The target is a helix-turn-helix transcriptional regulator from Lactobacillaceae, a member of a broad class of DNA-binding proteins; the chain used here may be a single domain of it.

Target sequence: MPNCTSATAQRCPATQLLQAISGKWKAVILYRFTQQSEWHFGALNASISPCPTRMLARQLAALCADGFIQKRILSNQPLATIYRLTARGETLVPVIQAIAATQESELNI

The binder is an 82-residue minibinder whose three helices and connecting loops face the target.

Starting binder sequence: GKRKKISKKQRKAVKKFVKRIAKRLPGLSPKAYRKLARALASFVLDNPDQFPALFEIFNLDDYEDDDDDDELEAILDELEDE

Predicted structure:
């Protein structure tokens, strides 16, 4: 089981690296799912606060359409929606973690 | 574990993905490179249908980079023998 709550998960440099590599939000969003398996929209948005709310909604919709995450409605009144990795999305976890981990060792180890 | 043979097409795909990611990560030690390359190679080999999605997620254009990489070839050989 990957240690997603380790010191590496607590540092913002992994977010900066993933955004710099991709230039987009999808990799950063998927990284959050390696740290916590389910996310309410508001909590996820707060965790990547520079991302505009409308942009996050579009990226989540795209990730859902690609089959990497799924949206689940917990209640309708009030509306409570969560997102979680699908089985297909779970296969991306080791890739994203391997890339993020290179930031832990600034320069060479 | 038992690995299927790795085709020339799969080796080329893995090299493309690994090289593009590694190029954006300057300063990787040989140890860090090997760890990253093995994780990426394993993913591509286990999930060949998802490779185009990886390019989109990481914004990697379909760029041809066919340079030799003895360490990556060794990693692929190891995965083939497992």
């Amino acid at each position: 089981m990957p240690n997603c709550t380790s010191a590496t998960a607590q540092r913002c440099p992994a977010t900066q690296l993933l955004q710099a590599i991709s230039g987009k939000w999808k990799a950063v969003i998927l990284y959050r799912f390696t740290q916590q398996s389910e996310w309410h929209f508001g909590a996820l948005n707060a965790s990547i606060s520079p991302c505009p709310t409308r942009m996050l909604a579009r990226q989540l919709a795209a990730l859902c359409a690609d089959g990497f995450i799924q949206k689940r409605i917990l209640s309708n009144q009030p509306l409570a929606t969560i997102y979680r990795l699908t089985a297909r999305g779970e296969t991306l976890v080791p890739v994203i973690q391997a890339i993020a981990a290179t930031q832990e060792s600034e320069l060479n180890i | 574990g038992k690995r299927k043979k790795i085709s020339k097409k799969q080796r080329k795909a893995v090299k493309k993905f690994v090289k593009r990611i590694a190029k954006r990560l300057p300063g990787l030690s040989p140890k860090a490179y090997r760890k990253l390359a093995r994780a990426l190679a394993s993913f591509v080999l286990d999930n060949p249908d998802q490779f185009p999605a990886l390019f989109e997620i990481f914004n990697l254009d379909d760029y041809e980079d066919d340079d030799d990489d003895d360490e990556l070839e060794a990693i692929l050989d190891e995965l083939e023998d497992e």

The site lies mainly on two stretches of target helix, one running from Leu17 to Leu30 and the other from Arg88 to Gln103, with Leu63, Asp66 and Phe68 beside them. Much of it is greasy (Ile21, Ala27, Leu92, Val95, Ile99), but Lys24, Lys26, Asp66 and Arg88 add charge around it. None of the binders described here has been made or tested: the structures are computed, and every statement about binding is a prediction.

The first variant, Arg24His/Leu40Phe/Phe51Leu, outperforms the starting design in silico and becomes the best design so far. On helix 1, Arg24 bonds through its side chain to the backbone of the target's Ile21; His24 gives up that bond but packs against the target's Ala20 and Ile21. The binder's Arg20 now bonds to the Ile21 backbone instead. On helix 2, Phe40 keeps Leu40's contacts with Val95 and Ile99, while residue 51 has no steady contact either way. The gain belongs to the three substitutions together.

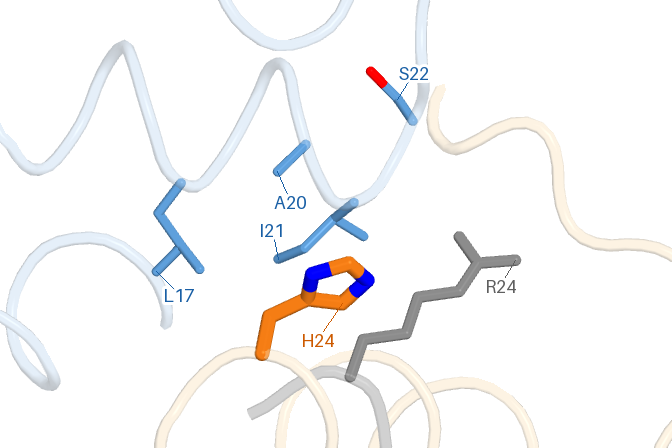
Close-up of Arg24His, with the old side chain gray, the new one orange and the target's Leu17, Ala20, Ile21 and Ser22 blue. In every panel, a dashed line is a polar contact in that particular model; only those that persist from model to model count as bonds in the text.

The variant Ile57Met/Asn59Phe is far less likely to bind, by the model, and is set aside. Ile57, on helix 3, sits among the target's Lys26, Ala27, Leu30 and Phe68, and Asn59, in the loop that follows, bonds to the backbone of Ser22. The model no longer places this variant with confidence. Phe59 cannot make a side-chain hydrogen bond, which may contribute, but the pair does not show which substitution does the harm.

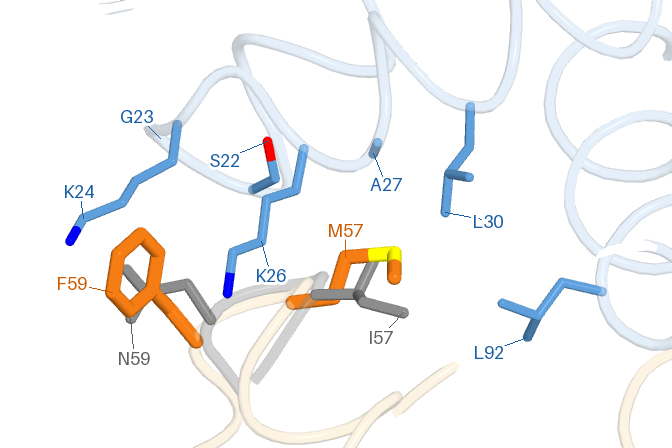
Close-up of Ile57Met and Asn59Phe near the target's Ser22, Lys24, Lys26, Ala27 and Leu30.

With Leu25Ile/Phe58Leu, predicted binding is greatly reduced, and the best design so far stands. Leu25, in the loop after helix 1, touches the target's Leu17 and Thr102; Ile25 keeps only Leu17. Phe58, on helix 3, packs against Ala27 and Ile99, and Leu58 keeps only Ile99. The smaller, non-aromatic Leu58 probably fills less of this pocket, though the loss cannot be divided between the two positions.

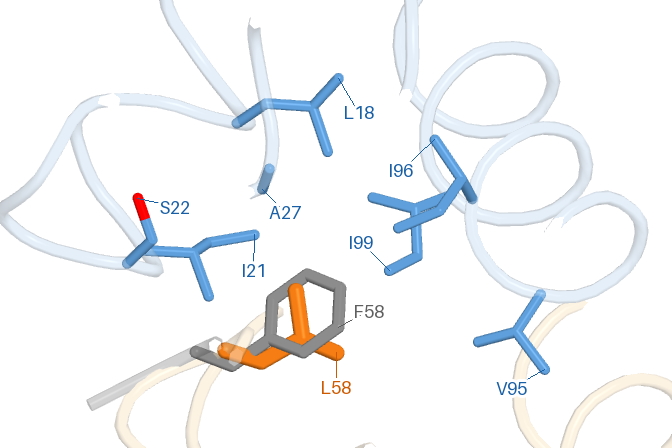
Close-up of Phe58Leu beside the target's Ile21, Ala27, Val95 and Ile99.

Ile57Asn, tested alone, underperforms the best design so far by a wide margin in silico. The greasy Ile57 is replaced by a polar amide among the target's Ala27, Leu30, Phe68 and the carbon chain of Lys26, and the model finds no dependable pose. The likely reason is that a polar side chain is poorly suited to such greasy surroundings. The substitution is not kept.

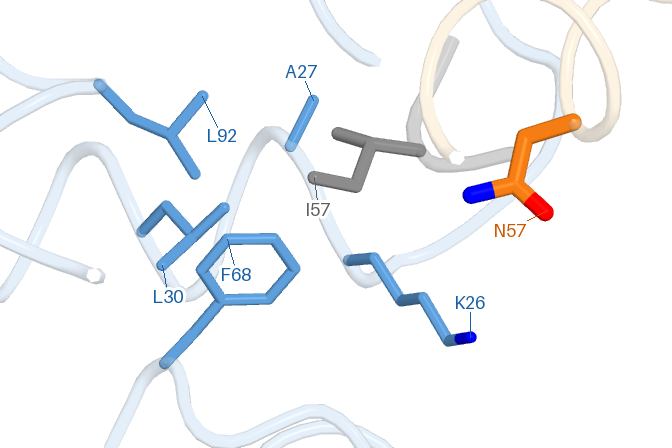
Close-up of Ile57Asn, laid onto the earlier design's pose, with the target's Lys26, Ala27, Leu30, Phe68 and Leu92.

Ala32His/Ile57Met is more likely to bind, by the model, and is carried forward. Ala32, on helix 2, only grazes the target's Ser105, whereas His32 bonds to the backbone of Ala101 and packs against Ala101 and Thr102. Met57 keeps all of Ile57's contacts and adds Leu92. Nearby, the binder's Glu56 gains a salt bridge with Lys24. Both new side chains reach more of the target, which plausibly helps, but their shares cannot be separated.

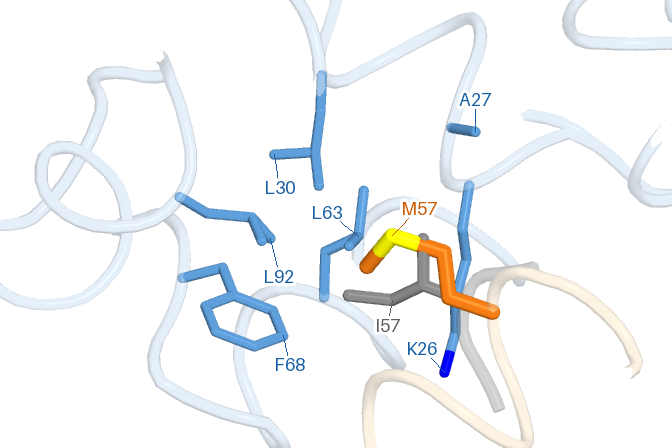
Close-up of Ile57Met among the target's Lys26, Ala27, Leu30, Phe68 and Leu92.

Lys35Arg, a single substitution on helix 2, also improves predicted binding and joins the best design so far. Lys35 has only a marginal contact with the target's Ala98; Arg35 packs against it. The positive charge is preserved, so the fuller contact made by the larger end of arginine is the likelier source of the gain.

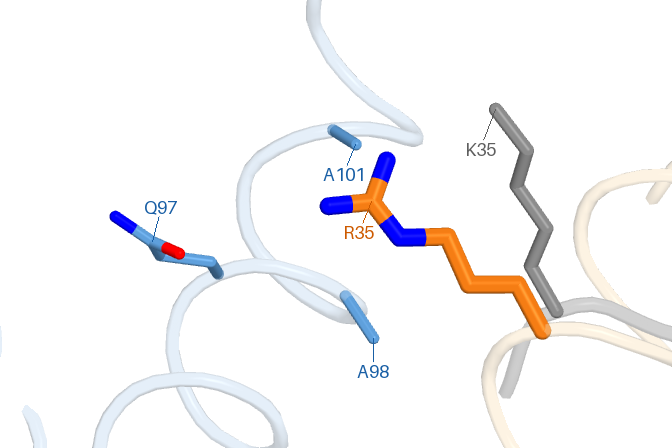
Close-up of Lys35Arg by the target's Gln97, Ala98 and Ala101.

In the next variant, Ile21Leu, predicted binding falls sharply, and the substitution is dropped. The binder's Ile21, on helix 1, packs against the target's own Ile21 and Ile99. Leucine is equally greasy and has the same number of atoms, yet the model loses confidence in the pose. Since only the branching differs, side-chain shape seems to matter here, although the contacts do not show how.

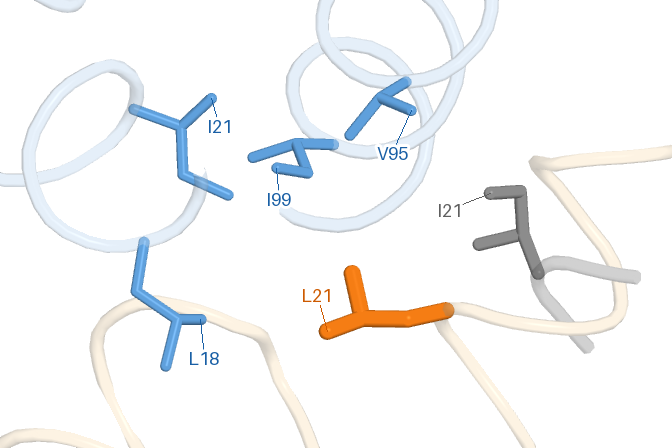
Close-up of the binder's Ile21Leu against the target's Leu18, Ile21, Val95 and Ile99.

Lys31Arg/Leu36Phe/Phe43His, all on helix 2, is far less likely to bind than the best design so far, by the model. Lys31 forms a salt bridge with the target's Glu106, Leu36 packs against Ala98 and Ile99, and Phe43 lies against Phe68, Thr91, Leu92 and Val95. No trustworthy pose remains. Arginine keeps the charge at 31, while histidine puts a more polar ring in greasy surroundings at 43; that is a plausible weakness, not an isolated cause.

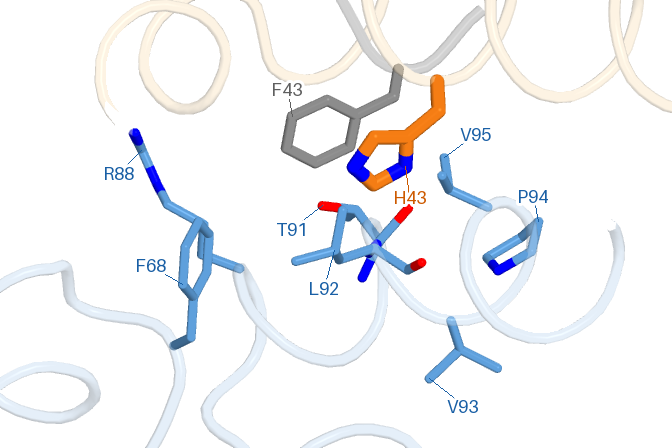
Close-up of Phe43His, laid onto the earlier design's pose, with the target's Phe68, Arg88, Thr91, Leu92 and Val95.

Phe17Pro/Gln50Glu underperforms heavily in silico and is not kept. Phe17, on helix 1, packs against the target's Val95 and Ile99; Gln50, on helix 3, bonds to the backbone of Asp66 and touches Phe68 and Arg88. The model cannot settle on a pose for the variant. Proline commonly disrupts helices and also removes the aromatic ring, so it is a reasonable suspect, but the effect of Glu50 remains unknown.

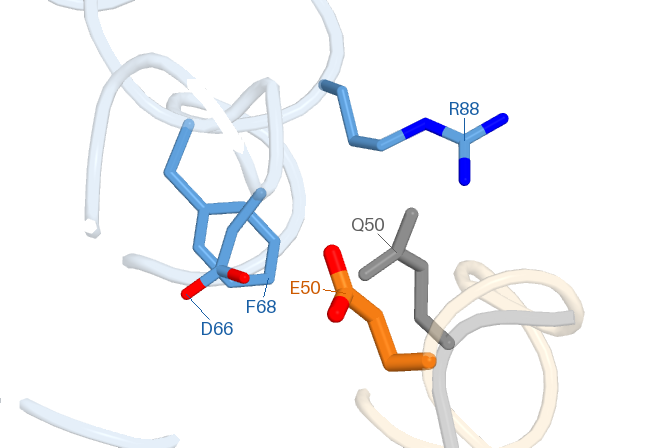
Close-up of Gln50Glu, laid onto the earlier design's pose, near the target's Asp66, Phe68 and Arg88.

For Leu36Phe/Phe43Tyr, the model predicts much weaker binding, so the best design so far is unchanged. Phe36 retains the contacts with Ala98 and Ile99. Tyr43 keeps Thr91 and Val95 but loses Phe68 and Leu92, perhaps because its added hydroxyl is less at home beside greasy side chains. Contacts made by the binder's His24, His32 and Asn47 also thin out, and the two substitutions are not separated.

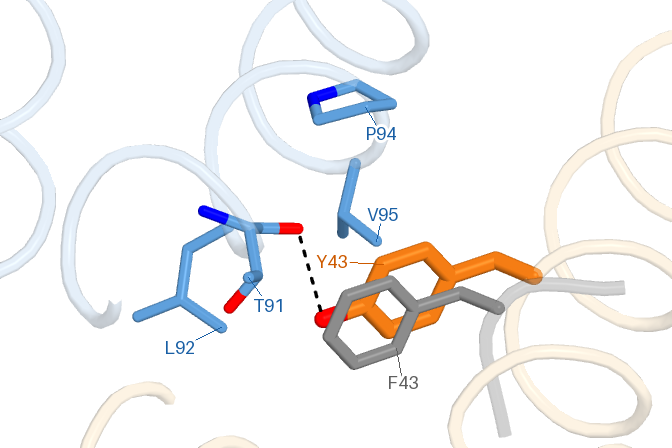
Close-up of Phe43Tyr, with the old binder laid onto the new pose, by the target's Thr91, Leu92, Pro94 and Val95.

Ile21Glu/Leu28Glu is far less likely to bind, by the model, and goes no further. It places one acidic side chain where the binder's Ile21 meets the target's Ile21 and Ile99, and another in the loop where Leu28 lightly touches Thr102. The pose is no longer reliable. Burying a negative charge against two isoleucines is probably costly, though the variant does not isolate position 21 from position 28.

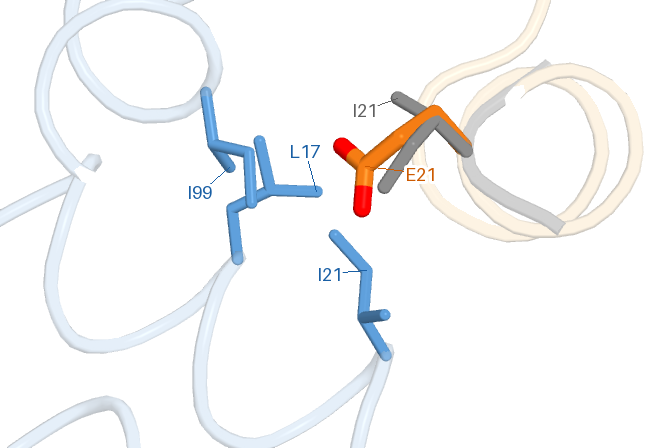
Close-up of the binder's Ile21Glu, laid onto the earlier design's pose, with the target's Leu17, Ile21 and Ile99.

Phe40Ile, alone on helix 2, reduces predicted binding, though less drastically than many of the variants above, and Phe40 stays. Either side chain makes only light contact with the target's Val95. The differences lie elsewhere: Phe17 loses Ile99, Arg20 no longer packs against the target's Ile21, and Gln50 loses its bond to the Asp66 backbone. The smaller, non-aromatic isoleucine may support the neighboring side chains less well.

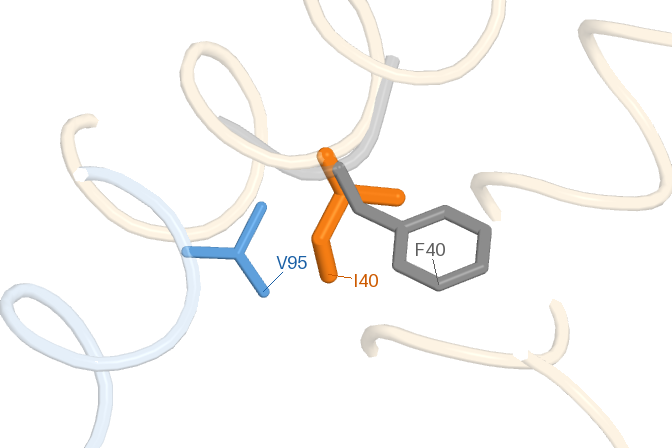
Close-up of Phe40Ile beside the target's Val95.

Arg35Phe, again a single substitution, makes the design far less likely to bind, by the model, and Arg35 is retained. The arginine packs against the target's Ala98, but with phenylalanine there the pose is no longer credible. Swapping a long, charged side chain for a rigid, uncharged ring is the evident change, and it seems not to suit this position.

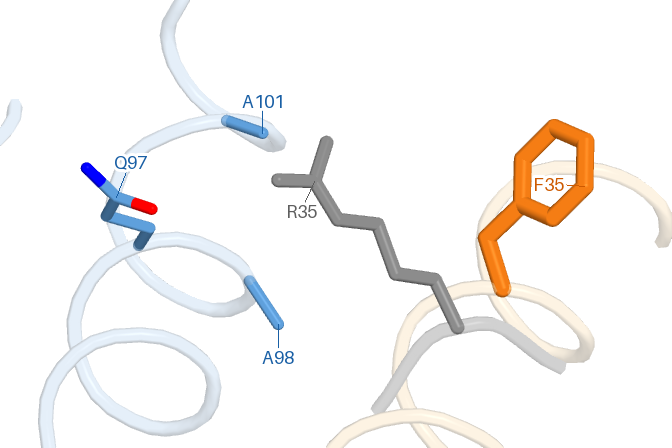
Close-up of Arg35Phe, laid onto the earlier design's pose, with the target's Gln97, Ala98 and Ala101.

His32Met/Met57His/Phe58Trp greatly underperforms the best design so far in silico and is discarded. It replaces the histidine that packs against the target's Ala101 and Thr102, the methionine set among Lys26, Ala27, Leu30, Phe68 and Leu92, and the phenylalanine against Val95 and Ile99. Confidence in the pose disappears. The more polar His57 and the bulkier Trp58 may both fit badly, but three simultaneous changes leave the cause open.

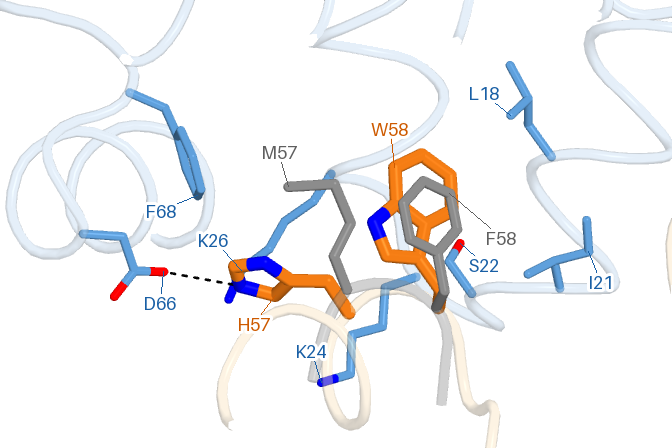
Close-up of Met57His and Phe58Trp near the target's Ile21, Ser22, Lys26 and Phe68.

Leu28Phe/Phe43Gln likewise brings a large drop in predicted binding and is not adopted. Leu28 makes a slight loop contact with the target's Thr102, while Phe43 covers Phe68, Thr91, Leu92 and Val95. The variant has no pose the model trusts. Gln43 trades an aromatic ring for a polar amide on a largely greasy patch, a likely penalty, with the contribution of Phe28 unresolved.

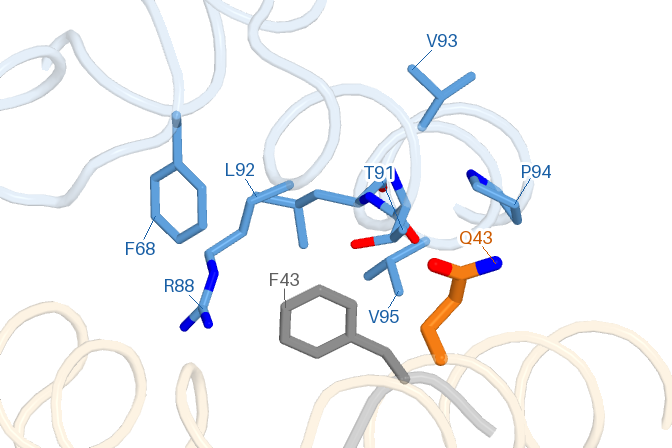
Close-up of Phe43Gln, laid onto the earlier design's pose, with the target's Phe68, Thr91, Leu92 and Val95.

Arg20Ile/Arg35Asn/Leu36Ile is far less likely to bind, by the model, leaving the best design so far in place. Arg20 bonds to the backbone of the target's Ile21, Arg35 packs against Ala98, and Leu36 touches Ala98 and Ile99. The model gives no secure pose for the variant. Ile20 cannot replace the arginine's hydrogen bond, and Asn35 is shorter and uncharged; either could hurt, and the combination does not tell which.

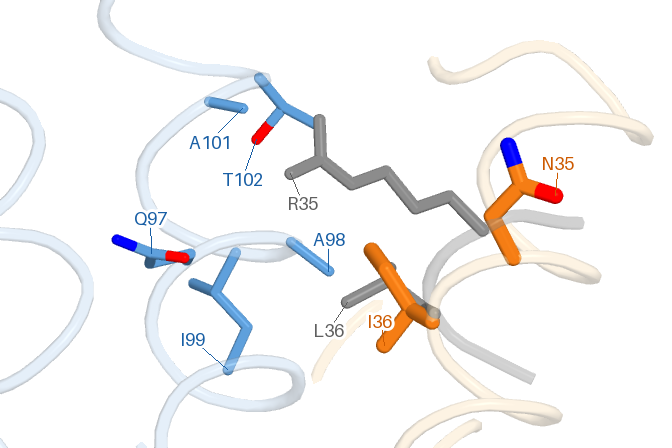
Close-up of Arg35Asn and Leu36Ile by the target's Gln97, Ala98, Ile99, Ala101 and Thr102.

Leu25Val/Tyr63Val outperforms the best design so far in silico and replaces it. Val25 keeps the loop's contacts with the target's Leu17 and Thr102, and residue 63 has no steady contact before or after. Elsewhere, Leu28 packs against Thr102 and Asn59 regains its bond to the Ser22 backbone, while Lys31 loses its salt bridge with Glu106. With contacts both gained and lost, the interface does not clearly explain the result.

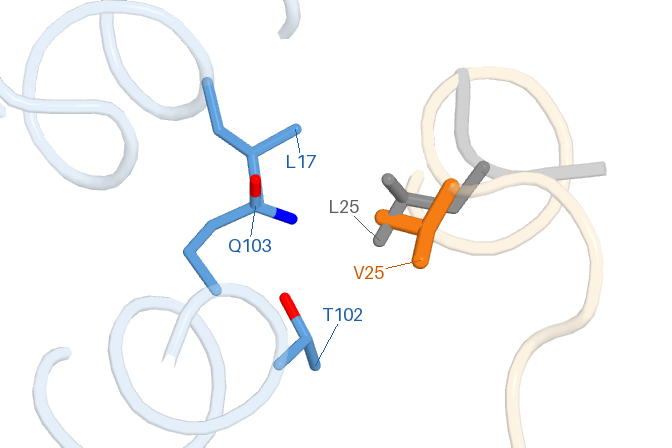
Close-up of Leu25Val with the target's Leu17, Thr102 and Gln103.

This last variant is the best design overall, and the model rates it far more likely to bind than the starting design.

Final binder sequence: GKRKKISKKQRKAVKKFVKRIAKHVPGLSPKHYRRLARAFASFVLDNPDQLPALFEMFNLDDVEDDDDDDELEAILDELEDE

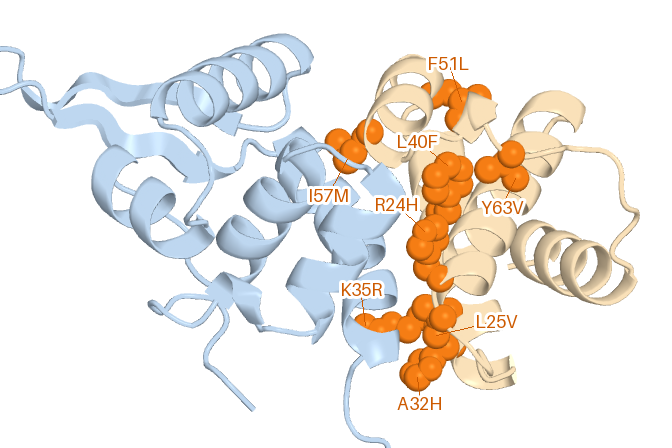
The whole final complex, with the target pale blue, the binder pale orange and the side chains that differ from the start shown as orange spheres.

Taken together, the predictions favor a binder that covers the target's greasy center and places polar or charged groups around it. At position 21 they favor isoleucine: leucine alone is heavily penalized, and glutamate fails in a pair. Position 57 calls for a greasy side chain; asparagine alone is strongly disfavored, while methionine appears in one successful pair and one failed pair. Phenylalanine is the safest choice at 43 and 58, since every replacement tried there does much worse, though always alongside other changes. At 40, phenylalanine is preferred to isoleucine.

Around this core, position 35 favors a long, positively charged side chain, with arginine ahead of lysine and phenylalanine a poor choice. Arg20 and Asn59 offer hydrogen bonds to the target's backbone, and Glu56 pairs with Lys24 and Lys26; these contacts are worth keeping, although no variant tests any of them alone. His32 and Val25 belong to successful pairs, so their individual value is less certain. What the predictions advise against most clearly is polarity at 57, an altered side-chain shape at 21 and an aromatic ring at 35.